User: The target is an XRE family transcriptional regulator from Niallia.

Target sequence: MDSISNVIGKNLENLRKSRGYSLDKAAELTGVSKAMLAQIEKGKSNPTVSTLWKIAMGLQVSFSYFMTENATTVKKVRFKDIEPFKDDSNHYRLFSLFPYHPEKKFEVYTVELDAKTEHFSEKHAGEEYVFVGEGNIAIVIGEDKYHLEKGDALSFTSNRDHMYINTGDELATIFVLIYYPE

Starting minibinder: SDEQKRRIEELKREILQLARQNGESLEGVRLLIEYIKELAGEDNYEEIIAQLEEFKDILEIEQAMRRQ

Co-folded model of the target and the binder:
């Protein structure tokens, strides 16, 4: 795995070049010197948080953009390698398949929901797309209840509290994409 | 010190809360926190605290900009 400095440098170089900017243009946009940008791109400088912020604002990406790999190739994610986030009950497990990236504006999860389990989700930003991989679930939004079986999908704006329900006797697996429009 | 360690954990919690409110990637923010610790040195708690406080301030500025 590349060091964090190398990841930052690769992301900066890829972003700059994808937009057709010279180092001079990027320096103009960010207020960071051409020399400093060049050293950051080569992994020879460890930029401060303040410097990363200037770059993010000038290039109009989120602050966290530079920390994650921006692969231009195929990216395979192995489910078995993911450490899930678990709720207090330990019956709801959330596996991050593709974490949020500010340029892509979405994140993707696998969710495991044990038999006879309900999981409450507070309203949040975004458009939520749910796909049932295994089992049967219900999704409650406000007073409405939507039943989904294997292969079914539902989309909704997440600006309301919602609940995932597995009323069945077997583990349910769903895939969740959350898209964040500007 | 134990007080400094507690402050670091408090700052991490506050930063993650702000990141969630701002729509920032939580994984990306956690990596930034680790980057700060690596840059400052693992046992340089005073410097880690200073940089985490700067990071929190930046996230608060970002939040204010998004409110319009």
């Amino acid at each position: 795995m590349d060091s964090i400095s190398n990841v930052i440098g690769k992301n900066l170089e890829n972003l700059r070049k994808s937009r057709g900017y010279s180092l001079d243009k990027a320096a103009e946009l960010t207020g960071v010197s051409k020399a400093m940008l060049a050293q950051i791109e080569k992994g020879k400088s460890n930029p401060t948080v303040s410097t990363l912020w200037k770059i993010a604002m000038g290039l109009q990406v989120s602050f966290s953009y530079f920390m994650t790999e921006n692969a231009t190739t195929v990216k395979k994610v192995r489910f078995k390698d993911i450490e899930p986030f678990k709720d207090d009950s330990n019956h709801y497990r959330l596996f991050s398949l593709f974490p949020y990236h500010p340029e892509k504006k979405f994140e993707v999860y696998t969710v495991e929901l044990d038999a006879k389990t309900e999981h409450f989700s507070e309203k949040h930003a975004g458009e939520e797309y749910v796909f049932v991989g295994e089992g049967n679930i219900a999704i409650v939004i406000g007073e409405d209840k939507y039943h989904l079986e294997k292969g079914d999908a539902l989309s909704f704006t997440s600006n309301r509290d919602h609940m995932y329900i597995n009323t069945g006797d077997e583990l349910a697996t769903i895939f969740v994409l959350i898209y964040y429009p500007e | 010190s134990d007080e400094q360690k507690r402050r670091i954990e408090e700052l991490k919690r506050e930063i993650l809360q702000l990141a969630r409110q701002n729509g920032e990637s939580l994984e990306g923010v956690r990596l930034l926190i680790e980057y700060i610790k690596e840059l400052a040195g693992e046992d340089n708690y005073e410097e880690i605290i200073a940089q985490l406080e700067e990071f929190k301030d930046i996230l608060e500025i970002e939040q204010a900009m998004r409110r319009q």

All structures and binding outcomes here are computed predictions, not measurements.

The first round puts tyrosine in place of the binder's Arg30 and methionine in place of Ile36, both in helix 2. Arg30 has no steady target contact, while Ile36 rests against the target's Val49. Assess whether this damages binding.

Expert: It does; predicted binding suffers, so the starting design stays. Tyr30 finds no steady partner and Met36 still meets Val49, but the binder shifts and its Met65 loses the target's Met57. The longer methionine may fit less neatly, though the two mutations cannot be judged separately.

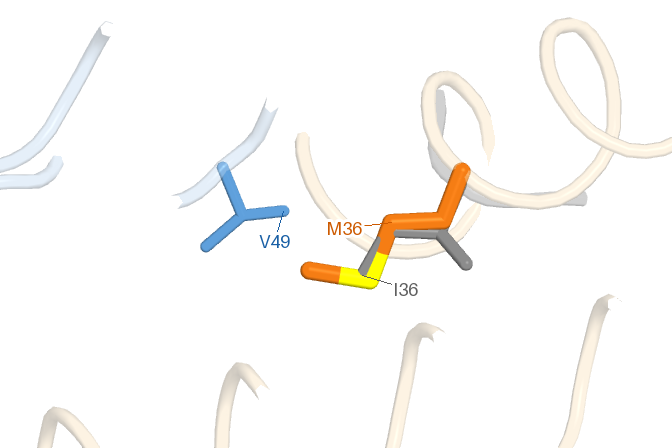
Methionine in place of Ile36 beside target Val49, with the old side chain gray, the new one orange and target residues blue. Each close-up shows one of several predicted models, with close polar atoms joined by dashes; a bond that most other predictions lack is treated as absent in the text.

User: The binder's Tyr35, in helix 2, lies against target Ile4, Ile8 and Met67 and hydrogen-bonds to the target's Pro47 backbone. Does isoleucine in its place weaken or strengthen the grip?

Expert: It greatly weakens the predicted grip and is dropped. No reliable bound arrangement emerges. Isoleucine is hydrophobic too, so this site probably needs tyrosine's long, flat ring, its hydroxyl, or both.

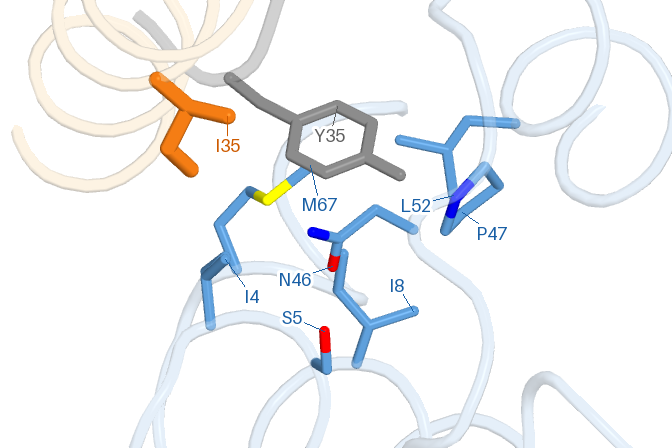
Isoleucine in place of Tyr35, with target Ile4, Ile8, Pro47 and Met67.

User: The binder's Leu32, also in helix 2, touches target Phe63 and Met67. Is binding enhanced by alanine in its place?

Expert: No, predicted binding is essentially unaltered, and leucine stays. Ala32 reaches both partners, although the binder's Glu24 loses its hydrogen bond to the target's Ser64 backbone. A small nonpolar side chain seems sufficient here.

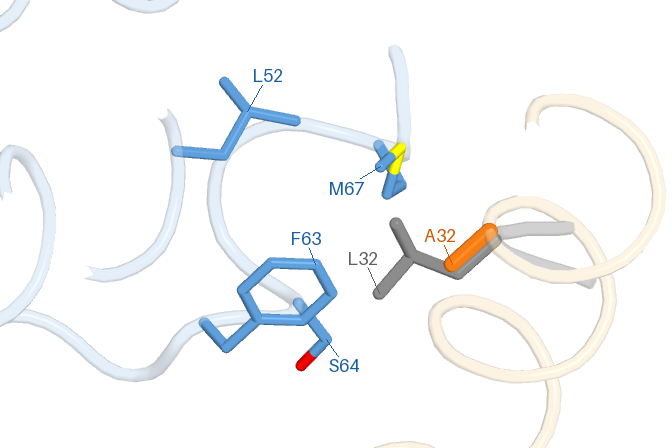
Alanine in place of Leu32, with target Leu52, Phe63, Ser64 and Met67.

User: Take arginine in place of both Ser25 and Tyr35 in the binder. Ser25, in a loop, grazes target Ser64, while Tyr35 holds the target patch around Ile4 and Ile8. Does this improve recognition?

Expert: No, modelled recognition worsens, and neither mutation is kept. The binder's placement is too uncertain to assign contacts. A charge among hydrophobic side chains is a plausible cause, although Arg25 may contribute.

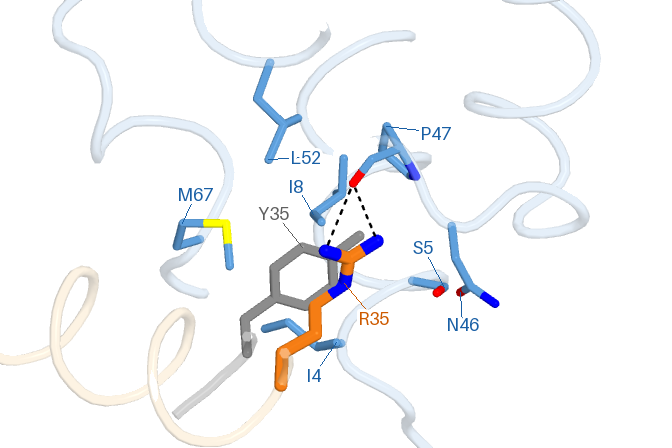
Arginine in place of Tyr35, with target Ile4, Ile8, Pro47 and Met67.

User: Would the binder do better or worse with histidine in place of Tyr35, at that same patch, and aspartate in place of Glu54, which brushes target Ser50 from helix 3?

Expert: Worse, by the prediction, so the starting design remains the best so far. Again there is no dependable picture of the complex. Histidine is aromatic but shorter and more polar, and may fail to span the patch and reach target Pro47. Asp54's share is unknown.

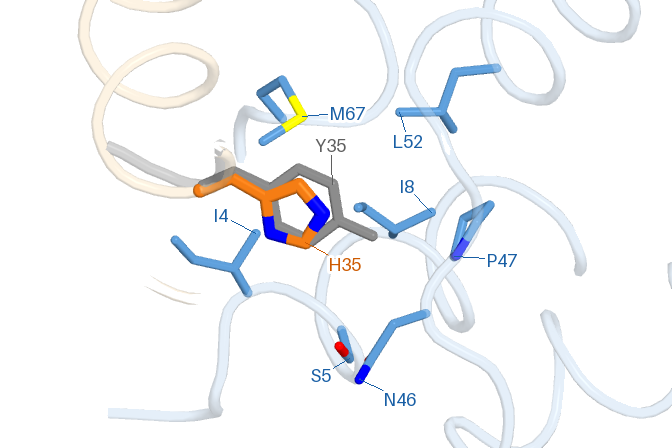
Histidine in place of Tyr35, laid onto the earlier design's pose, with target Ile4, Ile8, Pro47 and Met67.

User: This round pairs arginine in place of the binder's Tyr35 with phenylalanine in place of Leu39. The tyrosine has the same partners as before, and the leucine, a turn along helix 2, leans on target Asn46. Assess whether the pair damages binding.

Expert: It does; predicted binding suffers badly, and both are discarded. No bound position can be trusted. Losing tyrosine's packing is again a likely factor, and the bulkier Phe39 could add to the cost.

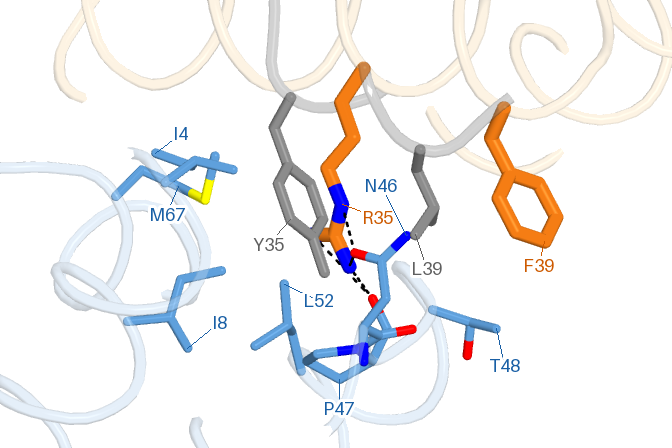
Arginine in place of Tyr35 and phenylalanine in place of Leu39, with target Ile4, Ile8, Asn46, Pro47 and Met67.

User: Near the end of helix 3, the binder's Met65 contacts target Met57. Tell me whether serine in its place weakens or strengthens the grip.

Expert: Neither; the computed grip is essentially unchanged, and methionine stays. Ser65 makes no lasting target contact, which suggests that the meeting of the two methionines contributes little.

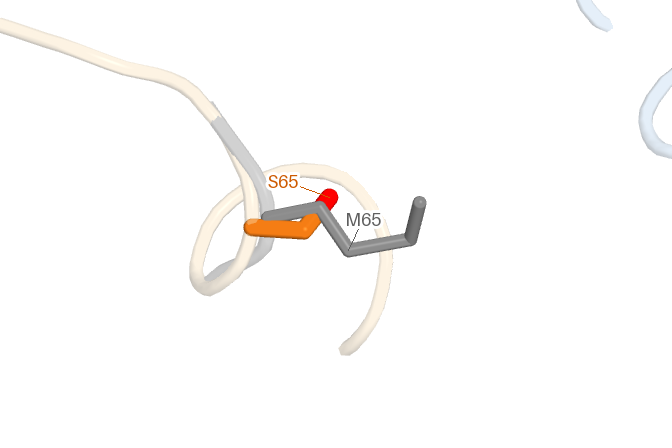
Serine in place of Met65, with the old binder laid onto the new pose and no target residue close enough to draw.

User: The binder's Ile58, in helix 3, sits against target Val49, Trp53 and Phe63. Is binding enhanced by phenylalanine in its place?

Expert: Yes, predicted binding is enhanced, making this the best design so far. Phe58 keeps those partners and adds target Ser50, while the binder's Phe55 loses touch with Val49. The larger ring probably fills this hydrophobic surface more fully and suits its aromatic neighbours.

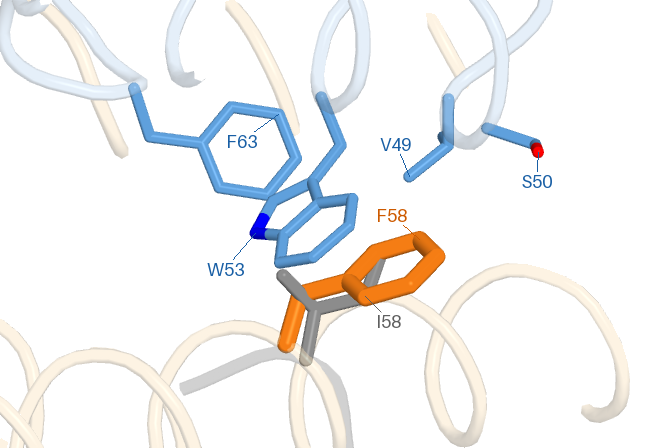
Phenylalanine in place of Ile58, with target Val49, Ser50, Trp53 and Phe63.

User: With Phe58 carried forward, does phenylalanine in place of the binder's Leu39, which rests on target Asn46, improve recognition on its own?

Expert: No, recognition is predicted to worsen, so leucine stays. Phe39 still touches Asn46, and the contacts do not explain the drop. Perhaps a large ring fits awkwardly against this polar loop residue.

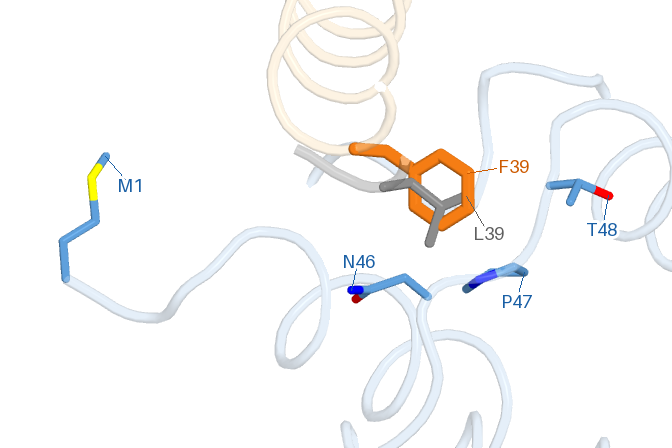
Phenylalanine in place of Leu39, with target Met1, Asn46, Pro47 and Thr48.

User: Next come serine in place of the binder's Glu24 and tyrosine in place of Phe55. From its loop, Glu24 lies against target Ser62 and Phe63 and hydrogen-bonds to the Ser64 side chain and the Phe63 and Ser64 backbone. Phe55, in helix 3, touches Phe63. Would binding be better or worse?

Expert: Worse, as modelled, and neither is kept. Ser24 only skims target Ser64 and Pro102, while Tyr55 still meets Phe63. The binder's Ser25 backbone loses a hydrogen bond to Ser64, and its Glu62 gains one to the Phe63 backbone. Serine is probably too short to replace glutamate's bonding, though Tyr55 may also cost something.

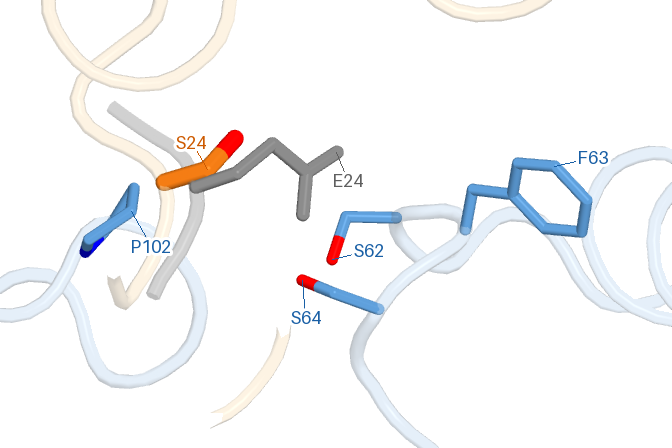
Serine in place of Glu24, with target Ser62, Phe63, Ser64 and Pro102.

User: Consider alanine in place of the binder's Gly28 and glutamine in place of Arg67. Gly28, in helix 2, lightly touches target Ser64, Met67 and Thr68; Arg67, in helix 3, has no steady target contact. Assess whether this damages binding.

Expert: It doesn't; predicted binding is stable, and the pair is not adopted. Ala28 nestles against target Phe63, Ser64 and Met67. The binder shifts, and its Glu62 meets target Trp53, but its Glu24 and Ser25 lose hydrogen bonds to Phe63 and Ser64 between them. The gains and losses may cancel.

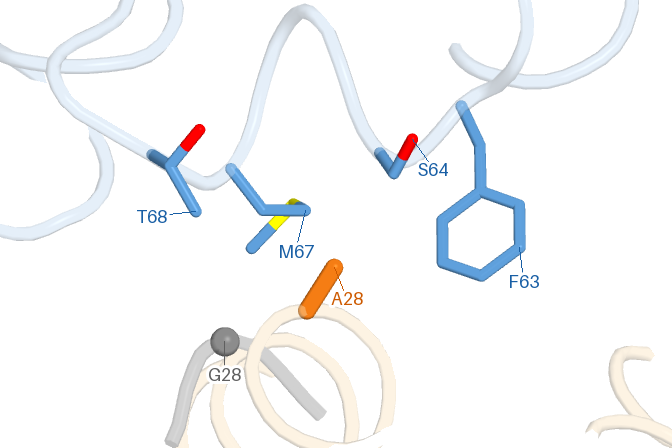
Alanine in place of Gly28, with target Phe63, Ser64, Met67 and Thr68.

User: The binder's Gln21, in helix 1, has no regular partner on the target. Does glutamate in its place weaken or strengthen the grip?

Expert: Neither; the expected grip is about the same, and glutamine stays. Glu21 also makes no steady contact, so its charge probably lies too far from the interface to matter.

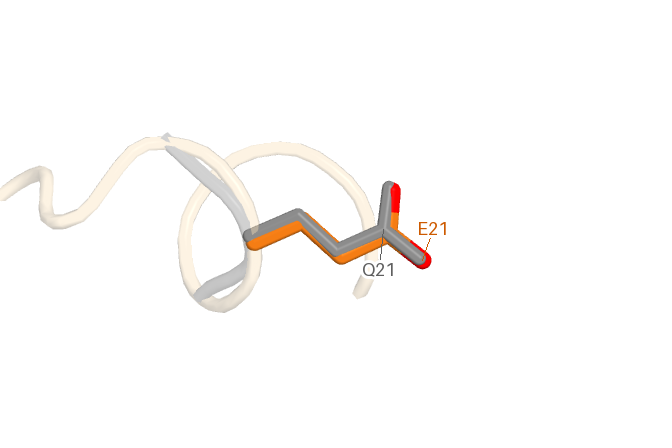
Glutamate in place of Gln21, with the old binder laid onto the new pose and no target residue near enough to show.

User: Is binding enhanced by alanine in place of the binder's Phe55, which now rests only on target Phe63?

Expert: Yes, it is predicted to be enhanced, and Ala55 joins Phe58 in the best design so far. Alanine still touches Phe63. The binder's Tyr35, Leu59 and Glu62 gain contacts with target Leu52, Phe63 and Trp53 respectively, though its Ser25 backbone loses the bond to target Ser64. Removing a ring beside Phe58 may let the helices settle more snugly onto the target.

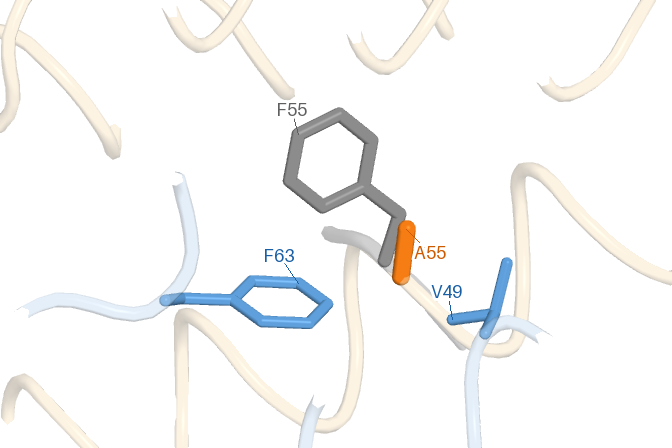
Alanine in place of Phe55, with target Val49 and Phe63.

User: Now helix 2 of the binder gets lysine in place of Tyr35 and isoleucine in place of Glu38. Tyr35 contacts target Met1, Ile4, Ile8, Pro47, Leu52 and Met67 and bonds to the Pro47 backbone. Glu38 touches Met1 and hydrogen-bonds to its backbone. Does recognition improve?

Expert: No, predicted recognition worsens sharply, and both are dropped. Lys35 keeps the Pro47 bond, touches Pro47 and Leu52, and hydrogen-bonds to target Asn46, but loses Met1, Ile4, Ile8 and Met67. Ile38 has no steady partner. The binder shifts, and its Leu32 picks up target Ser64. Hydrogen bonds apparently cannot replace the ring's packing, although losing Glu38 may matter too.

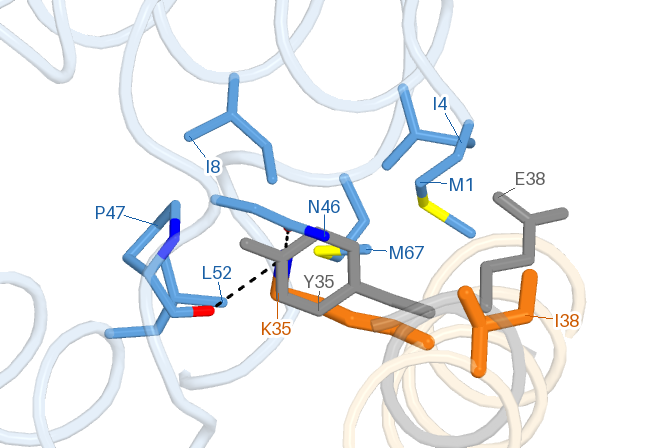
Lysine in place of Tyr35 and isoleucine in place of Glu38, with target Met1, Ile4, Ile8, Asn46, Pro47, Leu52 and Met67.

User: In the binder's helix 3, Glu54 grazes target Val49 and Ser50, and Arg66 has no steady target contact. Would binding be better or worse with lysine in place of Glu54 and leucine in place of Arg66?

Expert: Better, according to the prediction, and both are kept. Lys54 only brushes Ser50, and Leu66 makes no lasting contact. The contacts do not explain the gain, and neither mutation can be credited alone.

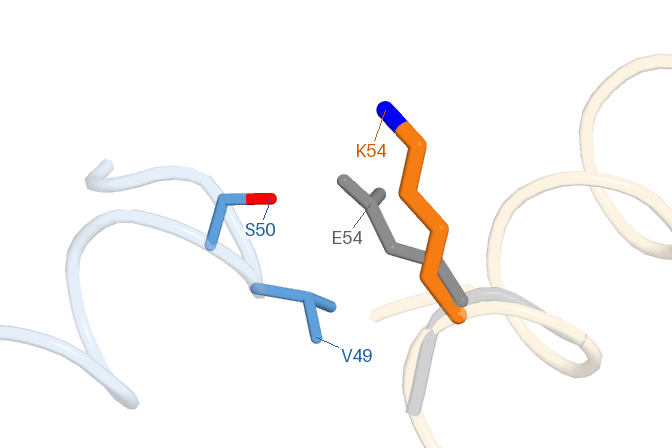
Lysine in place of Glu54, with target Val49 and Ser50.

User: Which design is best overall?

Expert: The one carrying Lys54, Ala55, Phe58 and Leu66. It is predicted to bind far better than the start, with a confidently modelled interface.

Final sequence: SDEQKRRIEELKREILQLARQNGESLEGVRLLIEYIKELAGEDNYEEIIAQLEKAKDFLEIEQAMLRQ

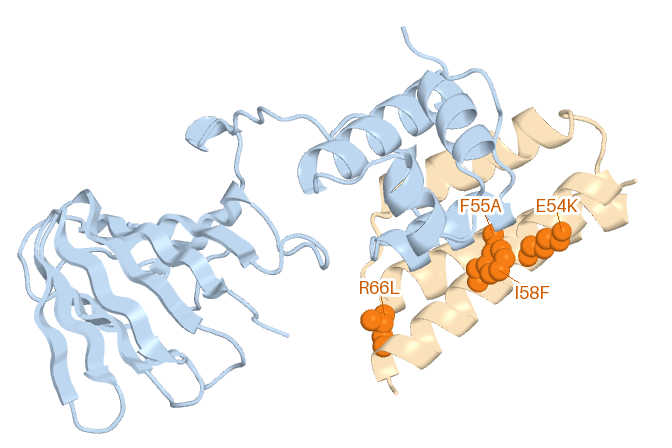
The whole final complex, with the target pale blue, the binder pale orange and side chains that differ from the start as orange spheres.

User: What does this target want from a binder?

Expert: The predictions favor two aromatic anchors. Tyrosine at binder position 35 covers the target's Ile4, Ile8, Leu52 and Met67 while hydrogen-bonding to the Pro47 backbone. Phenylalanine at 58 lies against target Val49, Ser50, Trp53 and Phe63, and does better with a small alanine beside it at 55. Leucine suits 39, and glutamate at 24 appears worth keeping for its hydrogen bonds to the target loop from Ser62 to Ser64. Lysine at 54 and leucine at 66 are favored as a pair, for unclear reasons, while 32 and 65 tolerate smaller side chains.

The predictions argue against phenylalanine at 39, a bulky ring at 55 beside Phe58 and, less certainly, shortening Glu24 or lengthening Ile36. Above all, they argue against replacing Tyr35, since every variant without it fares worse.